User: What is the target, and where does the binder sit?

Advisor: It is an RsiV family protein from a Planococcus species, possibly a single domain. The site combines loops with neighboring strands and helices. All structures and binding effects here are computed, not measured.

User: These are the sequences.

Target: MKRCFVGIGVLAALVLAGCTEEKAETKPVEIDEIELAKEDAGLTKEDAGLTLDITIPEADGLDEFNQHAVELGKELEAAVRNSETAYLEESADGTLHADGHMDFAVKFLDEQTASVLIEAYLYEAGMAHGITYLEPLNYDLRTGAAIELADLFEGDNYVADLSELAKVEIETSEVKDQLTKPFTEIKENQKFYLIPNNLVLVFDQYEITAGVAGPQKILIAKSDLKNLKDLYN

Starting minibinder: SDKKRLIELFKELQESLDRGETGLEGPVEEIYQLAKKINTPAVKKFFAFIAGPFLPMSEEVGAMLKAKAAELAALN

Structure prediction before any mutation:
Amino acid sequence: MKRCFVGIGVLAALVLAGCTEEKAETKPVEIDEIELAKEDAGLTKEDAGLTLDITIPEADGLDEFNQHAVELGKELEAAVRNSETAYLEESADGTLHADGHMDFAVKFLDEQTASVLIEAYLYEAGMAHGITYLEPLNYDLRTGAAIELADLFEGDNYVADLSELAKVEIETSEVKDQLTKPFTEIKENQKFYLIPNNLVLVFDQYEITAGVAGPQKILIAKSDLKNLKDLYN
Amino acid sequence: SDKKRLIELFKELQESLDRGETGLEGPVEEIYQLAKKINTPAVKKFFAFIAGPFLPMSEEVGAMLKAKAAELAALN
Repeated sequence: MKRCFVGIGVLAALVLAGCTEEKAETKPVEIDEIELAKEDAGLTKEDAGLTLDITIPEADGLDEFNQHAVELGKELEAAVRNSETAYLEESADGTLHADGHMDFAVKFLDEQTASVLIEAYLYEAGMAHGITYLEPLNYDLRTGAAIELADLFEGDNYVADLSELAKVEIETSEVKDQLTKPFTEIKENQKFYLIPNNLVLVFDQYEITAGVAGPQKILIAKSDLKNLKDLYN
Repeated sequence: SDKKRLIELFKELQESLDRGETGLEGPVEEIYQLAKKINTPAVKKFFAFIAGPFLPMSEEVGAMLKAKAAELAALN
């Protein structure tokens, strides 16, 4: 149990001894911003040719969530820093340019569920262009465990049910014109996040469309879902 | 050089994916065979990077890249 509620957006001051006396009131979990890495290439004449701006979420007491976010941020940082090694190790003549950015948005947060979307961008010299990567983090605040897509539903029909609903959404949008093949079904572990009234399916860049269309977010109204557990309604 | 060609083949793969092209087994195999020929720590790191989580791919290309990254990493 934390003695101080730590968070930039929380009114309680960081590590202040005076916050230890709250006994009768619980605060909601808050998602704080942690600046994991920040560098701006070109600020000096000896520039390294890289830019890093990595901000990750942190939720006090949610160890698996926090470790997941830290791992993602550290992996992106390493990918950017290693690009000079990967391209230049045998050349010695070039300066590689690499950019890494990570930020997040809280999509849903109540007393039981946290749904956060991490967005990362990575470019390294030699790539045709940078790439956006989306990673939803869905966690049960009572158990501290990740919420998988199957956990939202009673029974085993959710893949078929969600696939039919996603197909309708795709057919009524411009996404249908960008498909690389007819859309038939989602994965059992399709990326998703929650917002108050919708389940949002996330398809990565290239997953269902030509790459110029980017990643896709398909919104499905919770009121249309069969067998959605009451806990998530 | 072989490294310049490897980078050019990867750019071509990205451009093909950007256009929504499928049936990219040949291009992926060409990238792998060149990487295997070079067989340096730097090229192994590069291949692991393009097979890694921050570079989404189509399902077929992604699965091939991951399998070949594992093969390449196992080479002495």

What does p.Lys11Arg/p.Asp18Glu/p.Pro56Val do?

Advisor: Residues cited from number 75 upward are the target's, and lower ones the binder's. Lys11 touches Gly126 and Met127, Asp18 hydrogen-bonds to His129 and Tyr206, and Pro56 meets Ile131 and Asp204. The variant is expected to reduce affinity, so the starting design remains the parent, the best so far. Glu18 keeps those bonds, but the binder shifts and Leu17 loses Tyr206 and Gly211, a possible cause.

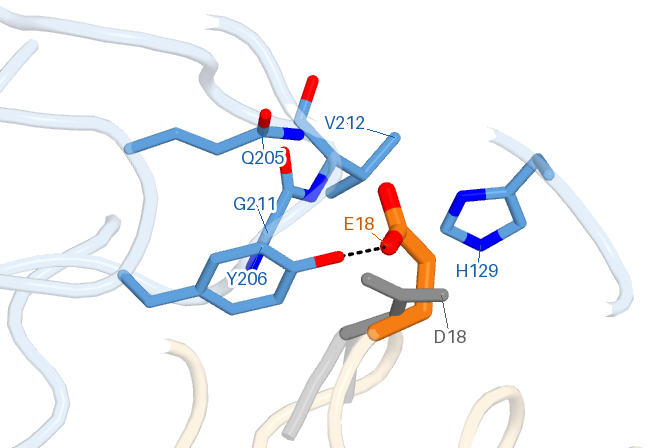
Binder p.Asp18Glu near His129 and Tyr206, with old side chains gray, new ones orange and target residues blue. Only one of the repeated predictions is pictured each time, with dashes for its possible hydrogen bonds; only those that persist from model to model count as bonds in the text.

User: And p.Leu17Ala?

Advisor: Leu17, in helix 1, rests against target Tyr206 and makes a backbone hydrogen bond with Gly211. The edit is predicted to destabilize the complex. Alanine keeps both contacts, so the reason is unclear; it may bury less surface.

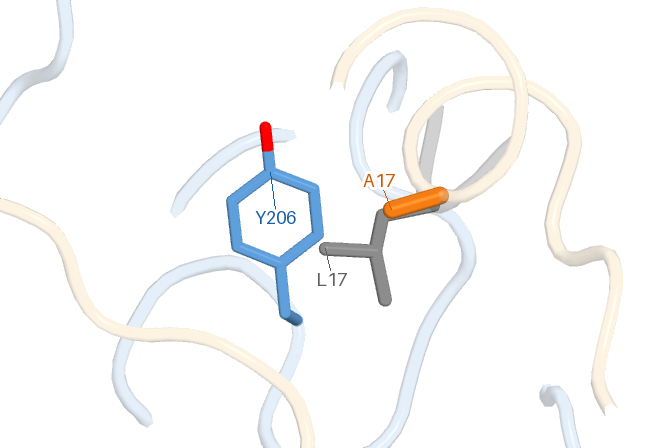
Binder p.Leu17Ala beside Tyr206.

User: What about p.Phe49Arg?

Advisor: Phe49, in helix 3, lies against target Leu122, Glu124 and Met127. Arginine is expected to enhance affinity, and this variant becomes the parent. Arg49 forms a salt bridge with Glu124, which probably suits that acidic group better than a nonpolar ring.

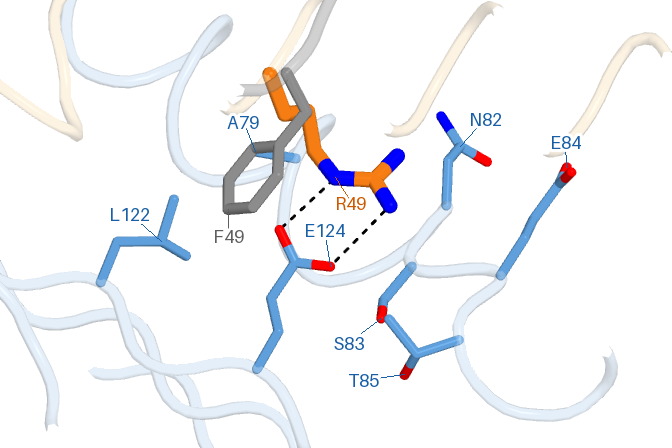
Binder p.Phe49Arg near Leu122 and Glu124.

User: p.Lys3Trp/p.Asp18Tyr/p.Gly20Ile?

Advisor: Lys3 contacts target Tyr87 and Leu88, Asp18 bonds to His129 and Tyr206, and loop residue Gly20 grazes Ala210. Together the edits are predicted to destabilize the complex greatly. The binder moves, and Tyr18 lacks aspartate's side-chain hydrogen bonds, a plausible contributor.

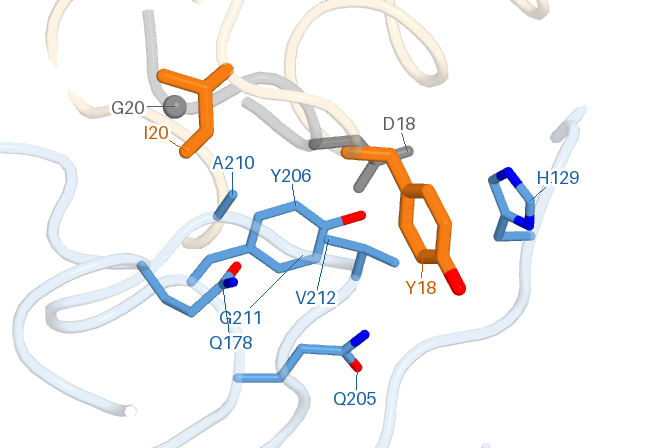
Binder p.Asp18Tyr/p.Gly20Ile near His129, Tyr206 and Ala210.

User: How does p.Lys3Ala/p.Phe10Asp/p.Lys11Arg fare?

Advisor: Lys3 meets target Tyr87 and Leu88, Phe10 meets Met127, and Lys11 meets Ala128. Reduced affinity is expected. Arg11 gains bonds to the target backbone, but Asp10 loses Met127, perhaps because a carboxylate is a poor partner for methionine.

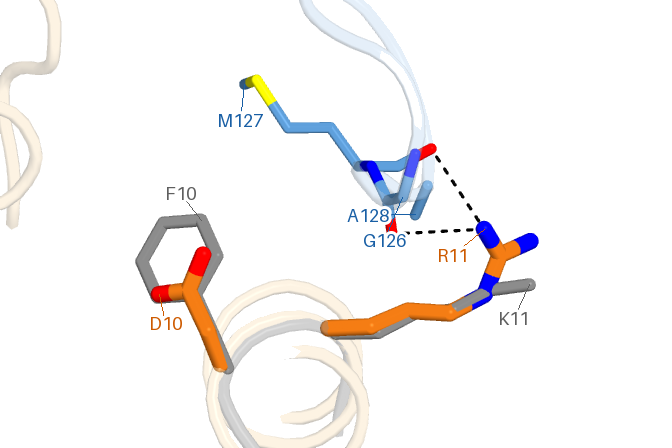
Binder p.Phe10Asp/p.Lys11Arg beside Gly126, Met127 and Ala128.

User: And p.Gln14Phe?

Advisor: Gln14, in helix 1, hydrogen-bonds to the target backbone at Ala128 and His129. Phenylalanine is expected to reduce affinity sharply, and no reliable binding arrangement emerges. Its ring cannot make the amide's hydrogen bonds, which likely anchor the helix.

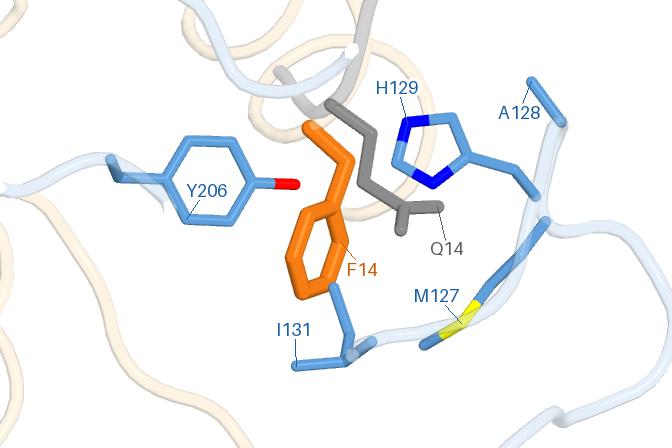
Binder p.Gln14Phe near Ala128 and His129.

User: What of p.Lys3Ala/p.Glu15Tyr/p.Ile50Met?

Advisor: Lys3 touches target Tyr87 and Leu88, Glu15 skims Ala128, and Ile50 has no lasting contact. This combination is predicted to stabilize the complex and becomes the parent. The binder repositions: Ala3 lets go, Tyr15 lies on Ala128, and Met50 reaches Gly126 and Met127. Arg49 adds hydrogen bonds to Ser83 and Ala125. Better coverage of the loop may explain the gain, though the edits share the credit.

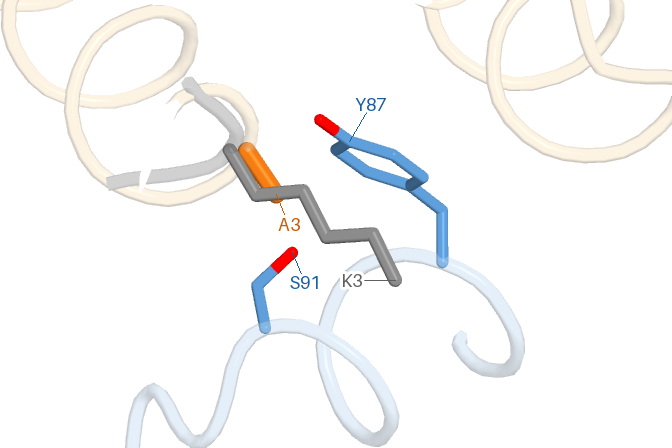
Binder p.Lys3Ala near Tyr87 and Ser91, with the old binder overlaid on the new pose.

User: p.Phe46Tyr/p.Arg49His/p.Met57Val?

Advisor: In helix 3, Phe46 covers target Tyr87 and Leu88, Arg49 pairs with Glu124, and Met57 contacts Ile131 and Tyr206. A large reduction in affinity is expected. His49 trades the salt bridge for a hydrogen bond, Tyr46 loses Tyr87, and Val57 loses Ile131. Both charge and reach may matter.

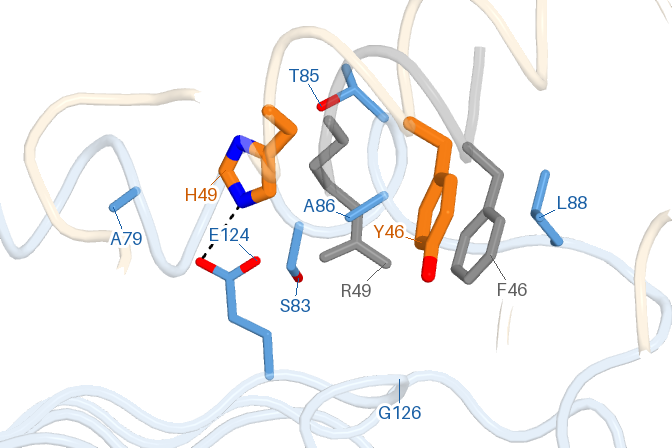
Binder p.Phe46Tyr/p.Arg49His near Leu88 and Glu124.

User: Then p.Asp18Glu/p.Phe46Tyr/p.Met57Ile?

Advisor: Asp18 makes backbone bonds with target Gly211 and Val212, Phe46 touches Tyr87 and Leu88, and Met57 spans Ile131 and Tyr206. The variant is predicted to destabilize the complex strongly. Glu18 loses those backbone bonds, and Ile57 loses Ile131. Glutamate's extra length may push the backbones apart, although it does not in the earlier Glu18 variant.

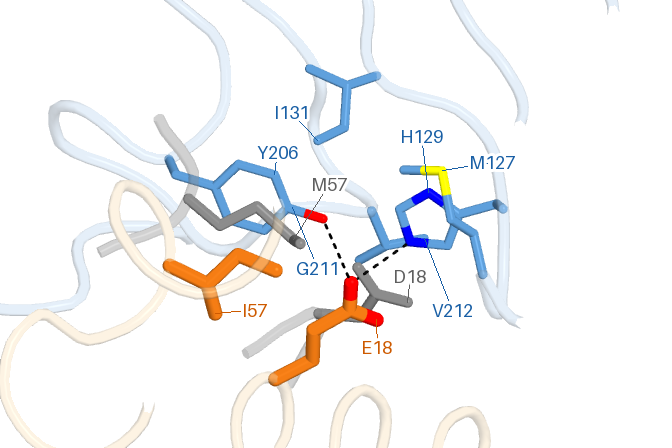
Binder p.Asp18Glu/p.Met57Ile near Ile131, Gly211 and Val212.

User: What happens with p.Leu17Asp/p.Gly20Ser/p.Phe54Leu?

Advisor: Leu17 engages target Tyr206 and Gly211, Gly20 brushes Thr180 and Ala210, and Phe54 touches Met127. These edits are expected to reduce affinity substantially. The binder shifts, Leu54 moves to Glu75 and Ala79, and Asp17 hardly reaches Tyr206. That ring may prefer a nonpolar neighbor.

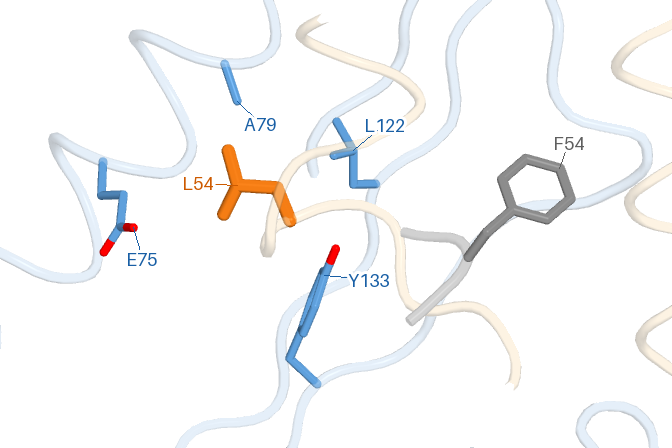
Binder p.Phe54Leu near Glu75 and Ala79, with the old binder overlaid on the new pose.

User: And p.Lys4Leu?

Advisor: Lys4, early in helix 1, has no consistent target contact. Predicted affinity is essentially unchanged, and the parent stays. Leu4 reaches Glu90 and Ser91, but this polar edge seems to offer leucine little.

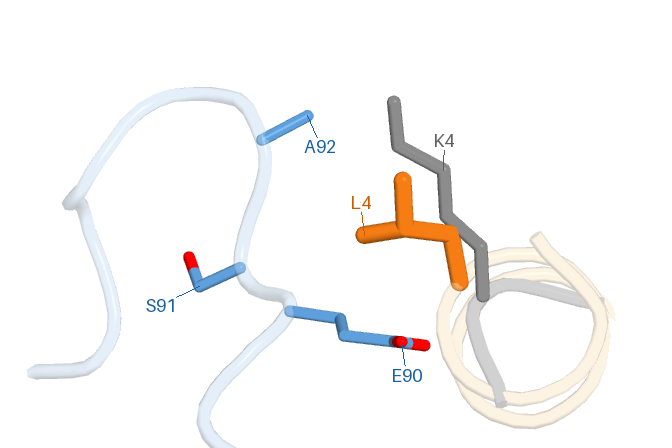
Binder p.Lys4Leu beside Glu90 and Ser91.

User: How about p.Gln14Arg/p.Tyr15Trp/p.Lys45Glu?

Advisor: Gln14 bonds to target Ala128 and His129, Tyr15 rests on Ala128, and Lys45 makes no regular contact. Severe destabilization of the complex is predicted, with no dependable placement of the binder. Arginine may be too long for glutamine's place, though the other edits could contribute.

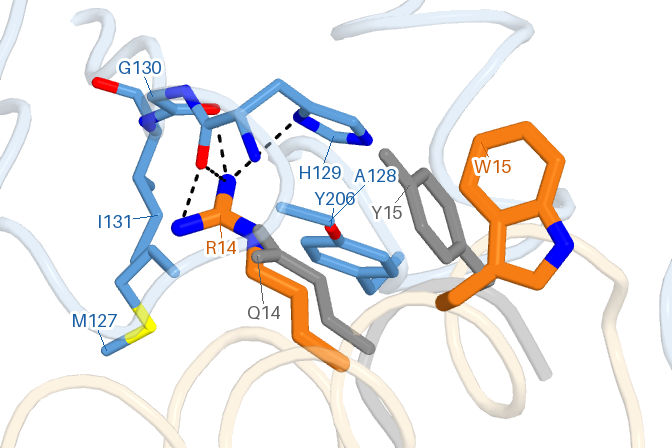
Binder p.Gln14Arg/p.Tyr15Trp near Ala128 and His129.

User: p.Gln14Asn/p.Arg49His/p.Met57Ser?

Advisor: Gln14 holds the target loop, Arg49 pairs with Glu124, and Met57 touches Ile131 and Tyr206. The variant is expected to reduce affinity greatly, and its position on the target is uncertain. All three replacements are shorter and may fall short of their partners.

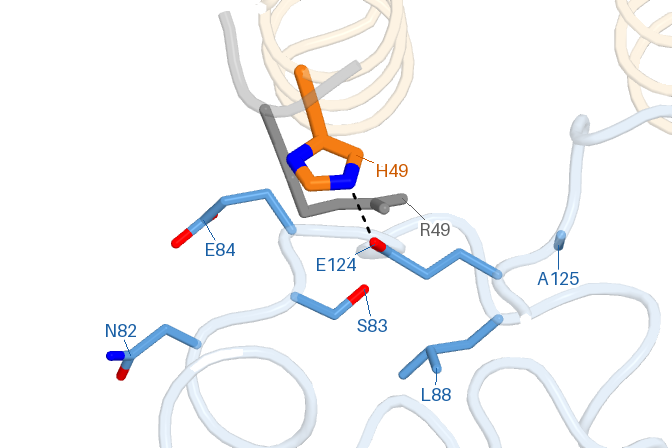
Binder p.Arg49His near Ser83, Glu124 and Ala125.

User: What does p.Met50Gln do?

Advisor: Met50 lies against target Gly126 and Met127. Glutamine is predicted to destabilize the complex. It only grazes that loop despite its similar length, suggesting that methionine's nonpolar character matters.

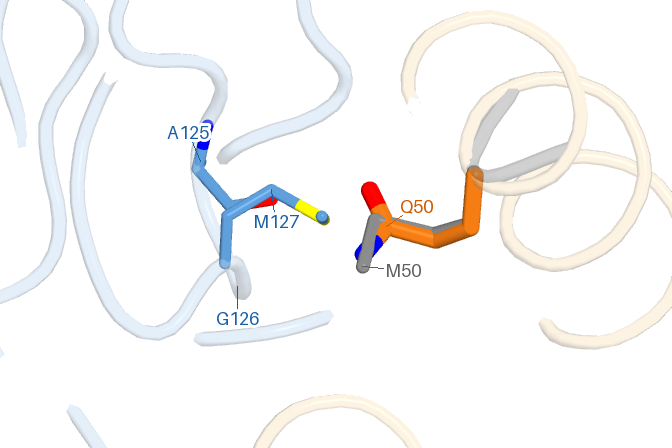
Binder p.Met50Gln beside Gly126 and Met127.

User: And p.Ile7Phe/p.Asp18Glu/p.Phe54Tyr?

Advisor: Ile7 touches target Tyr87, Asp18 bonds to His129 and Tyr206, and Phe54 meets Met127. A steep reduction in affinity is expected. No trustworthy pose results, so contacts cannot explain it, but each replacement is larger and might crowd the interface.

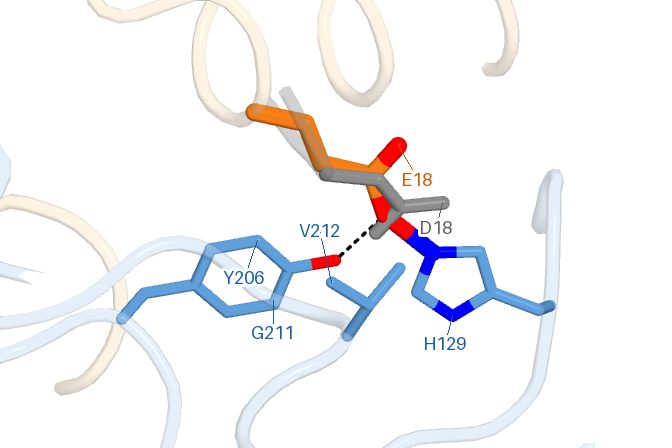
Binder p.Asp18Glu near His129, Tyr206 and Gly211.

User: What about p.Ile7Asp/p.Gln14Phe/p.Asp18Glu?

Advisor: Ile7 sits on target Tyr87, while Gln14 and Asp18 both bond to His129. The set is predicted to destabilize the complex heavily, leaving the binder without a clear placement. Phe14 alone has a similar predicted effect and could suffice.

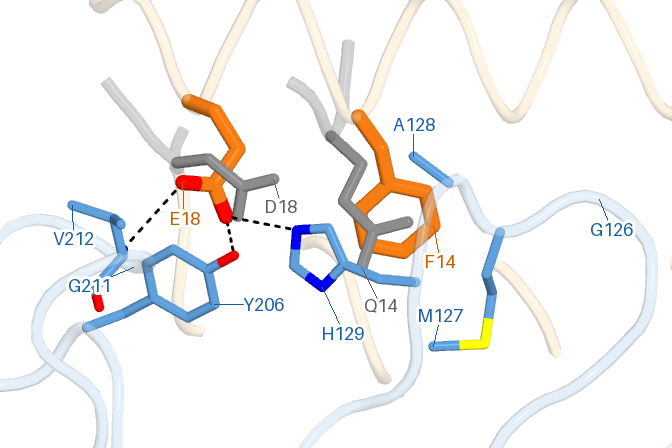
Binder p.Gln14Phe/p.Asp18Glu near Ala128, His129 and Tyr206.

User: How does p.Pro56Arg/p.Glu59Pro/p.Glu71Lys fare?

Advisor: Pro56, in helix 3, touches target Tyr133, while Glu59 and Glu71, in helix 4, have no persistent contacts. The variant is expected to enhance affinity and becomes the parent. Arg56 forms a salt bridge with Glu75 and lies along Ile131 and Tyr133. That is the likeliest reason, although Pro59 and Lys71, still without contacts, could act indirectly.

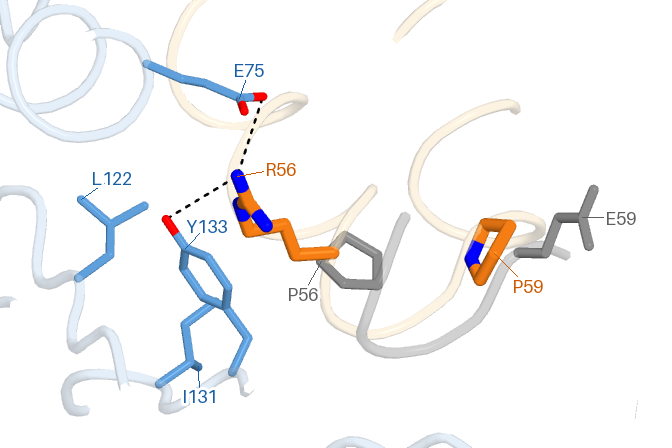
Binder p.Pro56Arg/p.Glu59Pro with Glu75, Ile131 and Tyr133.

User: Which design is best overall?

Advisor: That last variant, carrying p.Lys3Ala/p.Glu15Tyr/p.Phe49Arg/p.Ile50Met/p.Pro56Arg/p.Glu59Pro/p.Glu71Lys. It is expected to enhance affinity greatly over the start, and its interface is modelled with confidence.

Final binder: SDAKRLIELFKELQYSLDRGETGLEGPVEEIYQLAKKINTPAVKKFFARMAGPFLRMSPEVGAMLKAKAAKLAALN

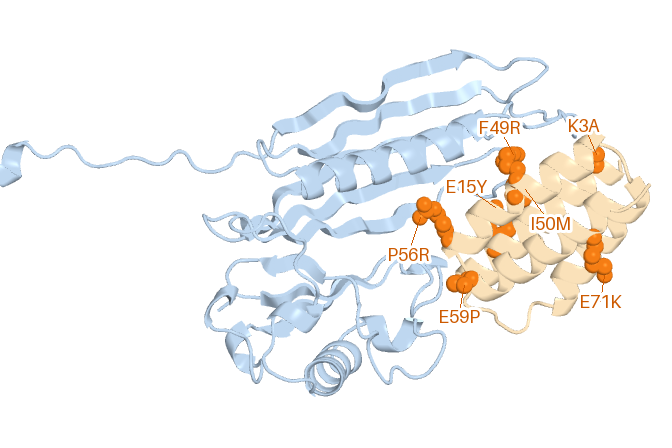
The final complex, with the target pale blue, the binder pale orange and side chains that differ from the start as orange spheres.

User: What does this target want from a binder?

Advisor: The predictions favor gripping the target loop from Glu124 to His129 between two helices. Helix 1 supplies Gln14 for hydrogen bonds to the loop's backbone, Leu17 against Tyr206, and Asp18 for His129 and Tyr206. Helix 3 supplies Arg49 for target Glu124 and nonpolar Met50 for Gly126 and Met127.

With support only from combined edits, the predictions also favor Arg56 opposite target Glu75, Tyr15 over Ala128, Met57 across Ile131 and Tyr206, and nonpolar Ile7 and Phe46 near Leu88.

They disfavor replacing Gln14, shrinking Leu17 or making position 50 polar. Variants that replace Asp18, shorten Arg49 or alter Met57 also lose predicted affinity, though always alongside other edits.